Researcher: What surface does this nanobody cover on its target, a DUF222 domain-containing protein from Micrococcaceae?

Target sequence: MDIEKLWDRLEPETRQWLLDNPGCRILPRAVVAAITKATGAQLEQDRHGETVLSPSDCDFIRTAAHLQDAHSHKSP

Starting nanobody: QWQLVESGGGLVQAGGSLRLSCTASGFTISDYTIGWYRQTAGNEREWVAFIDDDGYTYYADSVEGRFTISRDNAKNTVYLQMNSLKPEDTAVYYCAAIGLDDDLPRLIEYWGQGTPVTVSS

Modelled complex:
Amino acid sequence: MDIEKLWDRLEPETRQWLLDNPGCRILPRAVVAAITKATGAQLEQDRHGETVLSPSDCDFIRTAAHLQDAHSHKSP
Amino acid sequence: QWQLVESGGGLVQAGGSLRLSCTASGFTISDYTIGWYRQTAGNEREWVAFIDDDGYTYYADSVEGRFTISRDNAKNTVYLQMNSLKPEDTAVYYCAAIGLDDDLPRLIEYWGQGTPVTVSS
């Protein structure tokens, strides 16, 4: 998956979920459905039908979390 | 109307075990991803485990091999079996149900009140 290309098309709740759940590389089905419905993208699946974030996707999300903190303080 | 209630927390010695329960009322969990999170004083809440509606399970690296999440849709309940507990597992544990809005590509989350777990050395 190339989450960076999809990022600005995600709903705020979906972006926030990704930022708040670091290390969850296999995305729960509700999250996959939210991404697909918001973007129309066809996400690659593994042999079990699960959507897995790549290492670069994880790095992008981590960077986005740092940028969010630097520009506007997020309330918990 | 909507409620998640955690139970089973308490004080336990290191190396011990606890089983947490999360029971839903006002909705059925069968179509939801259910997650366990934990929060220590002064830190942000962190995810621990998720279980999807089809039974697929996810674990944080820090708990994999020690914790087991399971669901019993007939009892509208999700469990977290915590084995080989360590002092660093001390936290308030929260249950959350995660689903998708019927019309919008928006995640909806329901949260429980939390159940405290203390692991003493």

Modeller: It covers two helical stretches, bearing Trp17 and Arg29 to Lys37, the loop between them, including Ile26 and Pro28, and Glu50 on a strand. Numbering is sequential along each chain, without an antibody scheme. Every structure and binding outcome here is computed, not measured.

Researcher: The first round swaps binder Ile98 to Thr and Leu104 to Asn in CDR3. Ile98 grazes target Trp17 and Ala30; Leu104 grazes Lys37. What happens?

Modeller: Predicted affinity falls sharply, and no reliable pose emerges. Both swaps add polarity, so these hydrophobic side chains may matter despite their light contacts.

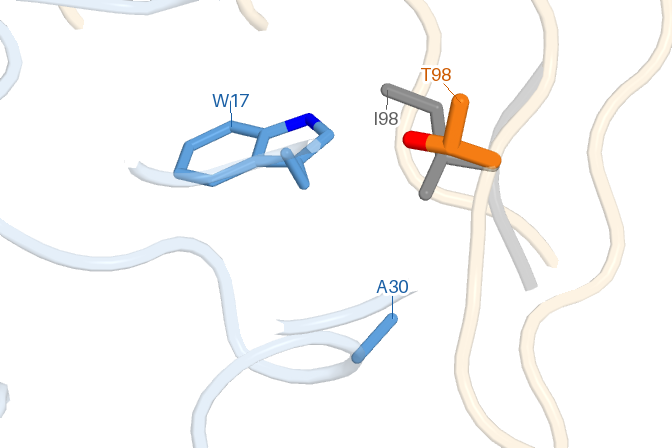
Ile98 to Thr overlaid on the parent pose, old side chain gray, new orange, and target Trp17 and Ala30 blue. These views use one predicted model apiece and draw its polar contacts as dashes; only those that persist from model to model count as bonds in the text.

Researcher: What about Thr33 to Ile and Pro105 to Thr? Thr33 rests on target Pro28, and Pro105 on Glu11, Lys37 and Ala38.

Modeller: The variant ranks far lower and cannot be placed confidently. Bulkier isoleucine may crowd Pro28, though neither swap is isolated.

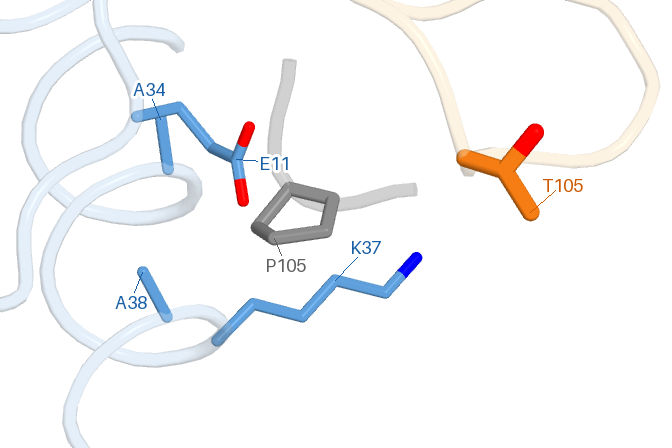
Pro105 to Thr overlaid on the parent pose, near target Glu11 and Lys37.

Researcher: And Asp31 to Thr, Asp52 to Glu and Tyr58 to Phe? Asp31 lacks steady contact. In CDR2, Asp52 meets target Pro28 and Arg29, while Tyr58 covers Ile26 through Pro28, hydrogen-bonding to Glu50 and Leu27's backbone.

Modeller: Predicted affinity rises greatly, making this the parent sequence. Thr31 stays off the interface. Glu52 keeps a hydrogen bond to Arg29's backbone and lies against Glu50 despite their like charges. Phe58 loses both hydrogen bonds but still covers Ile26 and Pro28, a nonpolar patch that may prefer a ring without a hydroxyl.

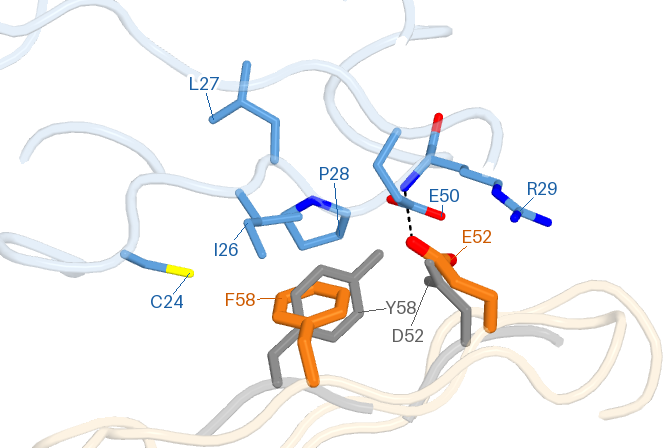
Tyr58 to Phe and Asp52 to Glu, with target Ile26, Pro28, Arg29 and Glu50.

Researcher: Next come Pro105 to Thr and Glu109 to Val. Pro105 now leans on target Lys37, and Glu109 brushes Trp17.

Modeller: This ranks higher and is carried forward. Thr105 meets target Glu11 and Val109 brushes Trp17, while binder Leu100 leaves Ala33. Removing a charge beside tryptophan may help. Thr105 is tolerated here, casting suspicion on Ile33 earlier.

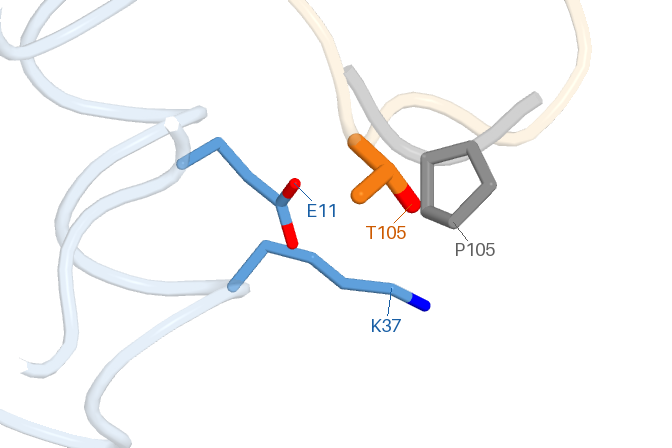
Pro105 to Thr, with target Glu11 and Lys37.

Researcher: How do Tyr56 to Leu and Arg106 to Lys fare? Tyr56 lies against target His48 and Glu50, and Arg106 against Glu13.

Modeller: They rank much lower. Lys106 retains Glu13, but Leu56 only skims Arg29. Despite some gains elsewhere, binder Tyr37 loses target Asn21. Leucine probably cannot replace the ring's broad face.

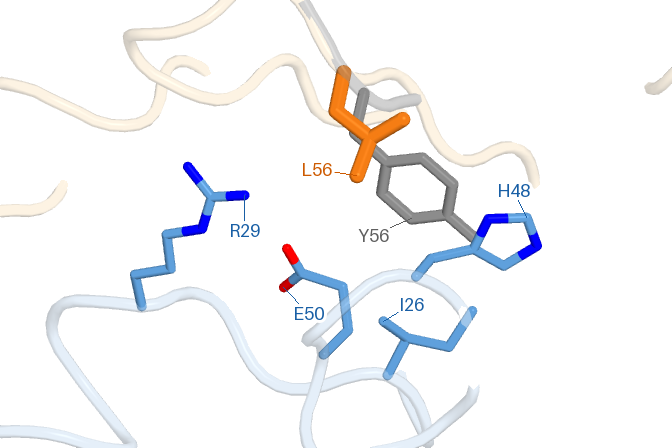
Tyr56 to Leu, with target Arg29, His48 and Glu50.

Researcher: Consider Phe58 to Tyr with Ile98 to Glu. Both old residues touch target Pro28, and Phe58 also Ile26.

Modeller: Predicted affinity falls steeply, with no dependable pose. Burying a charge or hydroxyl against that nonpolar patch could be costly.

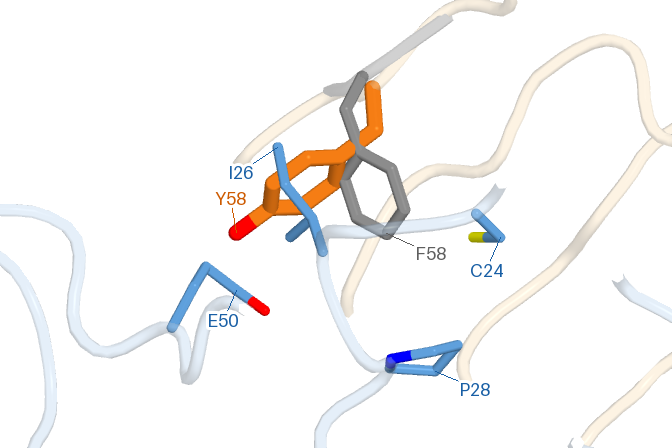
Phe58 to Tyr overlaid on the parent pose, near target Ile26 and Pro28.

Researcher: What of Ile34 to Met and Gly99 to Leu? Ile34, in CDR1, has no steady target contact; Gly99 just reaches target Ala30.

Modeller: Predicted affinity rises, and this becomes the parent sequence. Met34 stays off the target, Leu99 only grazes Ala30, and framework Trp47 regains a hydrogen bond to target Pro22's backbone. The swapped residues' contacts don't explain the gain.

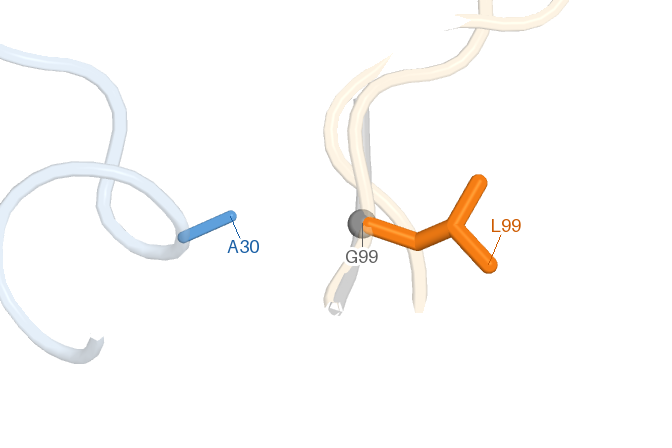
Gly99 to Leu, with target Ala30.

Researcher: Now take Phe58 to Tyr, over target Ile26 and Pro28, with Thr105 to Gly, against target Glu11.

Modeller: That ranks far lower. Tyr58 keeps only Ile26, Gly105 scarcely reaches Glu11 and Lys37, and binder Thr33 loses Pro28. Poorer packing around Pro28 or a looser CDR3 could be responsible.

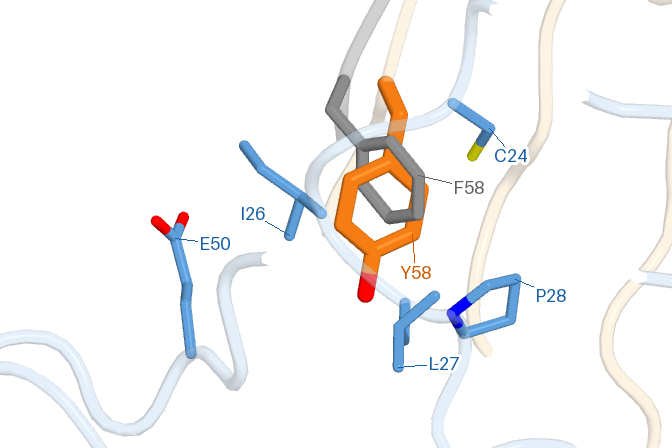
Phe58 to Tyr, with target Ile26, Pro28 and Glu50.

Researcher: And Phe58 to Leu, on that same patch, with Leu99 to Ile, which grazes target Ala30?

Modeller: A large fall in predicted affinity follows. Ile99 has no steady contact, Leu58 holds only Ile26, and Thr33 again loses target Pro28. Being hydrophobic may not suffice at position 58.

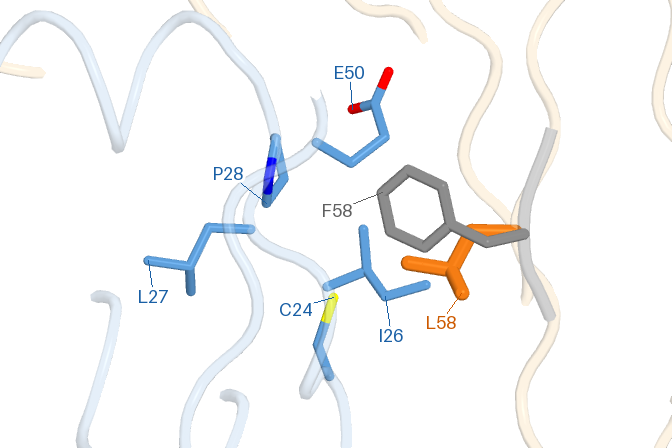
Phe58 to Leu, with target Ile26 and Pro28.

Researcher: This round combines Met34 to Thr, Glu52 to Asp and Phe58 to Tyr. Met34 is off the interface, Glu52 meets target Arg29 and Glu50, and Phe58 covers Ile26 and Pro28.

Modeller: It ranks much lower, without a trustworthy pose. Restoring the starting CDR2 may undo the earlier gain, though Thr34 could contribute.

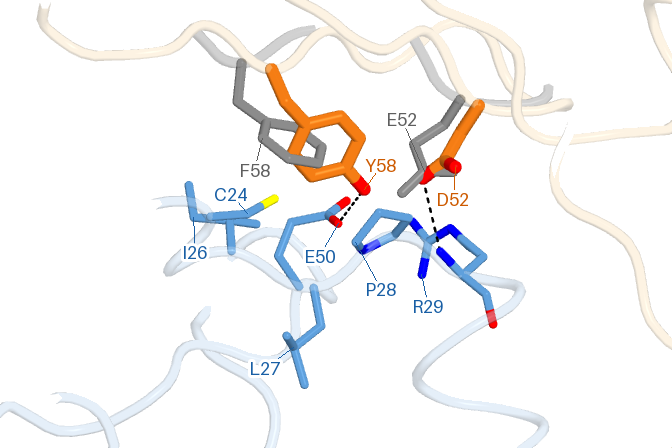
Phe58 to Tyr and Glu52 to Asp, with target Ile26, Pro28 and Arg29.

Researcher: What about Glu52 to Arg and Asp54 to Asn? Glu52 sits by target Arg29 and the like-charged Glu50; Asp54 forms a salt bridge with Arg29.

Modeller: Predicted affinity falls sharply, leaving the pose uncertain. Arginine might seem to suit Glu50, but removing acids and adding positive charge beside Arg29 probably costs more.

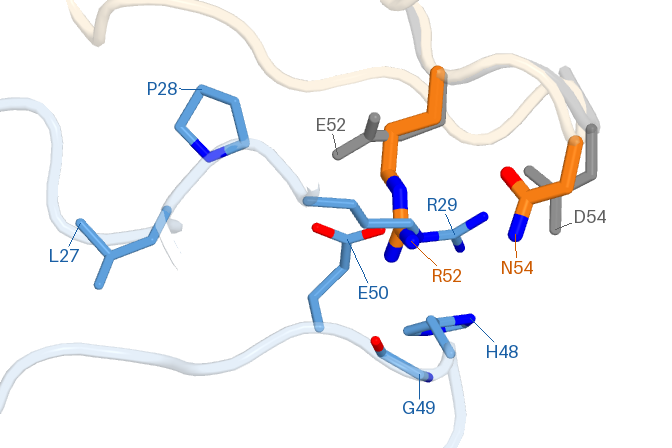
Glu52 to Arg and Asp54 to Asn overlaid on the parent pose, near target Arg29 and Glu50.

Researcher: Then Phe50 to Gly, Phe58 to Asn and Leu107 to Tyr? Phe50 touches target Trp17, Cys24 and Pro28, Phe58 covers Ile26 and Pro28, and Leu107 nestles between the helices, against Trp17, Val31 and their neighbours.

Modeller: The design ranks far lower, with no convincing placement. Losing both rings likely strips away hydrophobic packing, and tyrosine may be too large for leucine's niche.

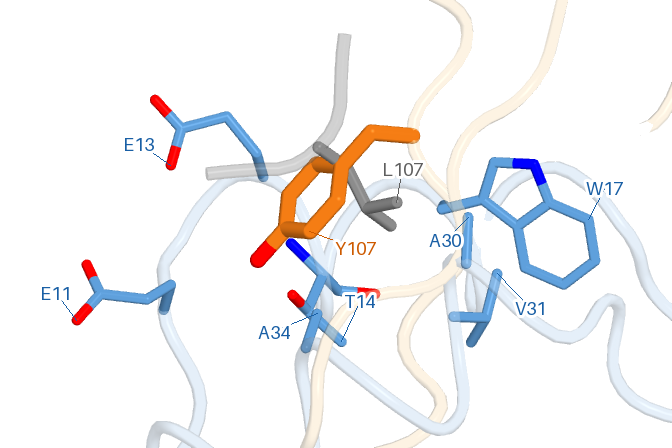
Leu107 to Tyr overlaid on the parent pose, near target Trp17, Val31 and Ala34.

Researcher: How about Thr33 to Ile, Met34 to Thr and Glu52 to Tyr? Thr33 touches target Pro28, Met34 nothing steadily, and Glu52 both Arg29 and Glu50.

Modeller: Predicted affinity falls a long way, and the pose is unresolved. Extra bulk around Pro28 and Arg29 is a plausible cause.

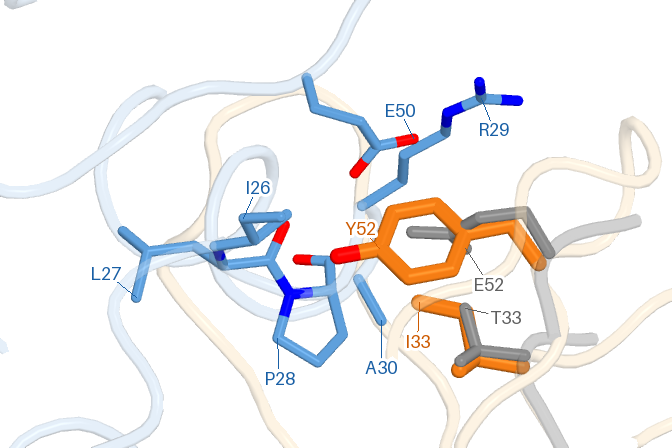
Glu52 to Tyr and Thr33 to Ile overlaid on the parent pose, near target Pro28 and Arg29.

Researcher: Consider Phe50 to Met, against target Trp17, Cys24 and Pro28, with Glu52 to Asn, against Arg29 and Glu50.

Modeller: The pair ranks much lower and yields no reliable contacts. Flexible methionine may fill the ring's space poorly, and asparagine lacks glutamate's reach and charge.

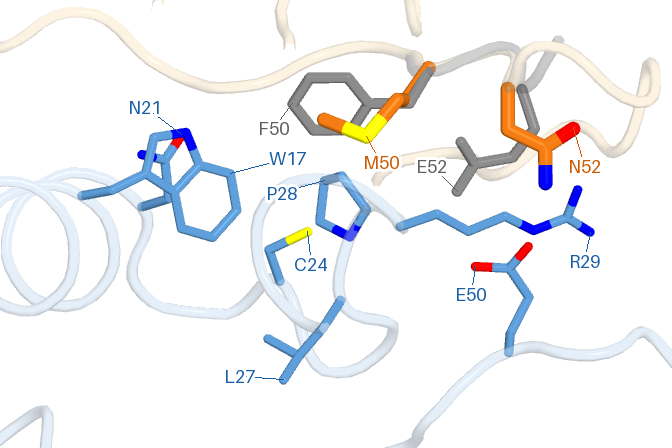
Phe50 to Met and Glu52 to Asn overlaid on the parent pose, near target Trp17, Pro28 and Arg29.

Researcher: What do Glu52 to Asp and Phe58 to Tyr do by themselves, where the parent sequence meets target Ile26, Pro28, Arg29 and Glu50?

Modeller: Predicted affinity falls steeply, with no settled pose. Thr31 and Met34 remain, so the loss belongs to this CDR2 pair, perhaps through shorter reach and an awkward hydroxyl. Their separate shares are unknown.

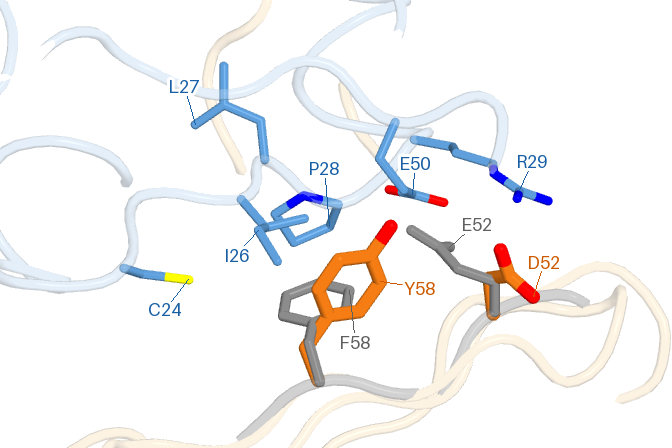
Phe58 to Tyr and Glu52 to Asp, with target Ile26, Pro28, Arg29 and Glu50.

Researcher: And Leu99 to Thr, Asp103 to Gly and Val109 to Arg? These lightly touch target Ala30, Lys37 and Trp17, respectively.

Modeller: The variant ranks far lower. Thr99 still grazes Ala30, Gly103 loses contact, and Arg109 lies on Trp17, forming a salt bridge with target Asp20. Binder Trp47, however, loses Pro22 and Gly23, which may outweigh the new bridge.

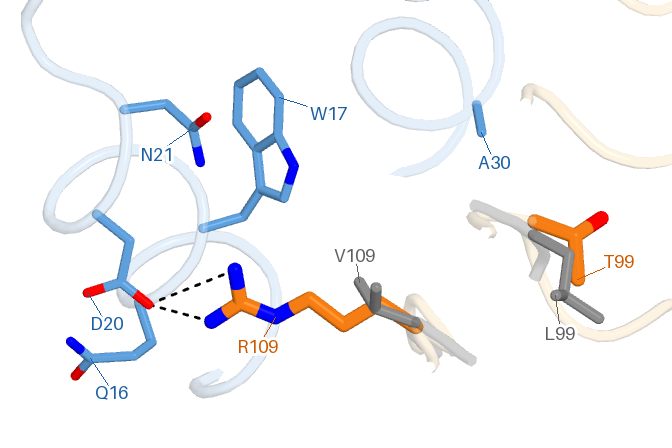
Val109 to Arg and Leu99 to Thr, with target Trp17, Asp20 and Ala30.

Researcher: Which design ranks highest overall?

Modeller: The parent sequence from round seven, far above the start. It carries Asp31 to Thr, Ile34 to Met, Asp52 to Glu, Tyr58 to Phe, Gly99 to Leu, Pro105 to Thr and Glu109 to Val.

Final nanobody: QWQLVESGGGLVQAGGSLRLSCTASGFTISTYTMGWYRQTAGNEREWVAFIEDDGYTFYADSVEGRFTISRDNAKNTVYLQMNSLKPEDTAVYYCAAILLDDDLTRLIVYWGQGTPVTVSS

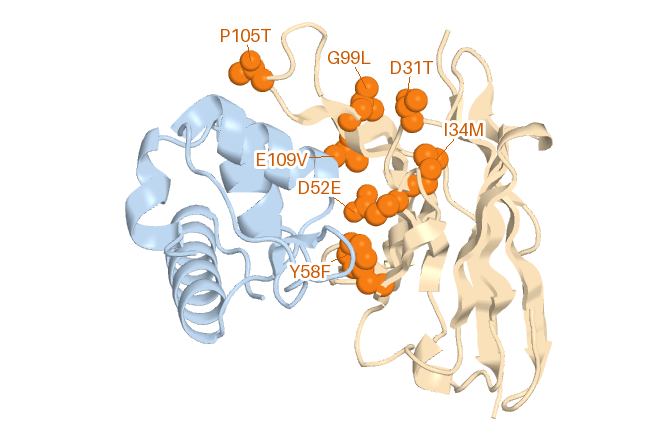
The final complex, target pale blue and binder pale orange, with side chains that differ from the start as orange spheres.

Researcher: So what does this target want from a binder?

Modeller: The predictions favor aromatic cover of the target's central loop: binder Tyr37 and Trp47 around Asn21, Phe50 spanning Trp17 and Pro28, and Phe58 over Ile26 and Pro28, with small Thr33 alongside. They favor acidic Glu52, Asp53 and Asp54 around target Arg29, Tyr56's ring against His48 and Glu50, and aliphatic Leu100 and Leu107 on the helices.

Since swaps come in groups, single-position lessons remain inferences. Still, the predictions argue against restoring Asp52 with Tyr58, removing rings at binder positions 50, 56 or 58, making 98 polar, enlarging 33 or 107, or placing positive charge beside target Arg29.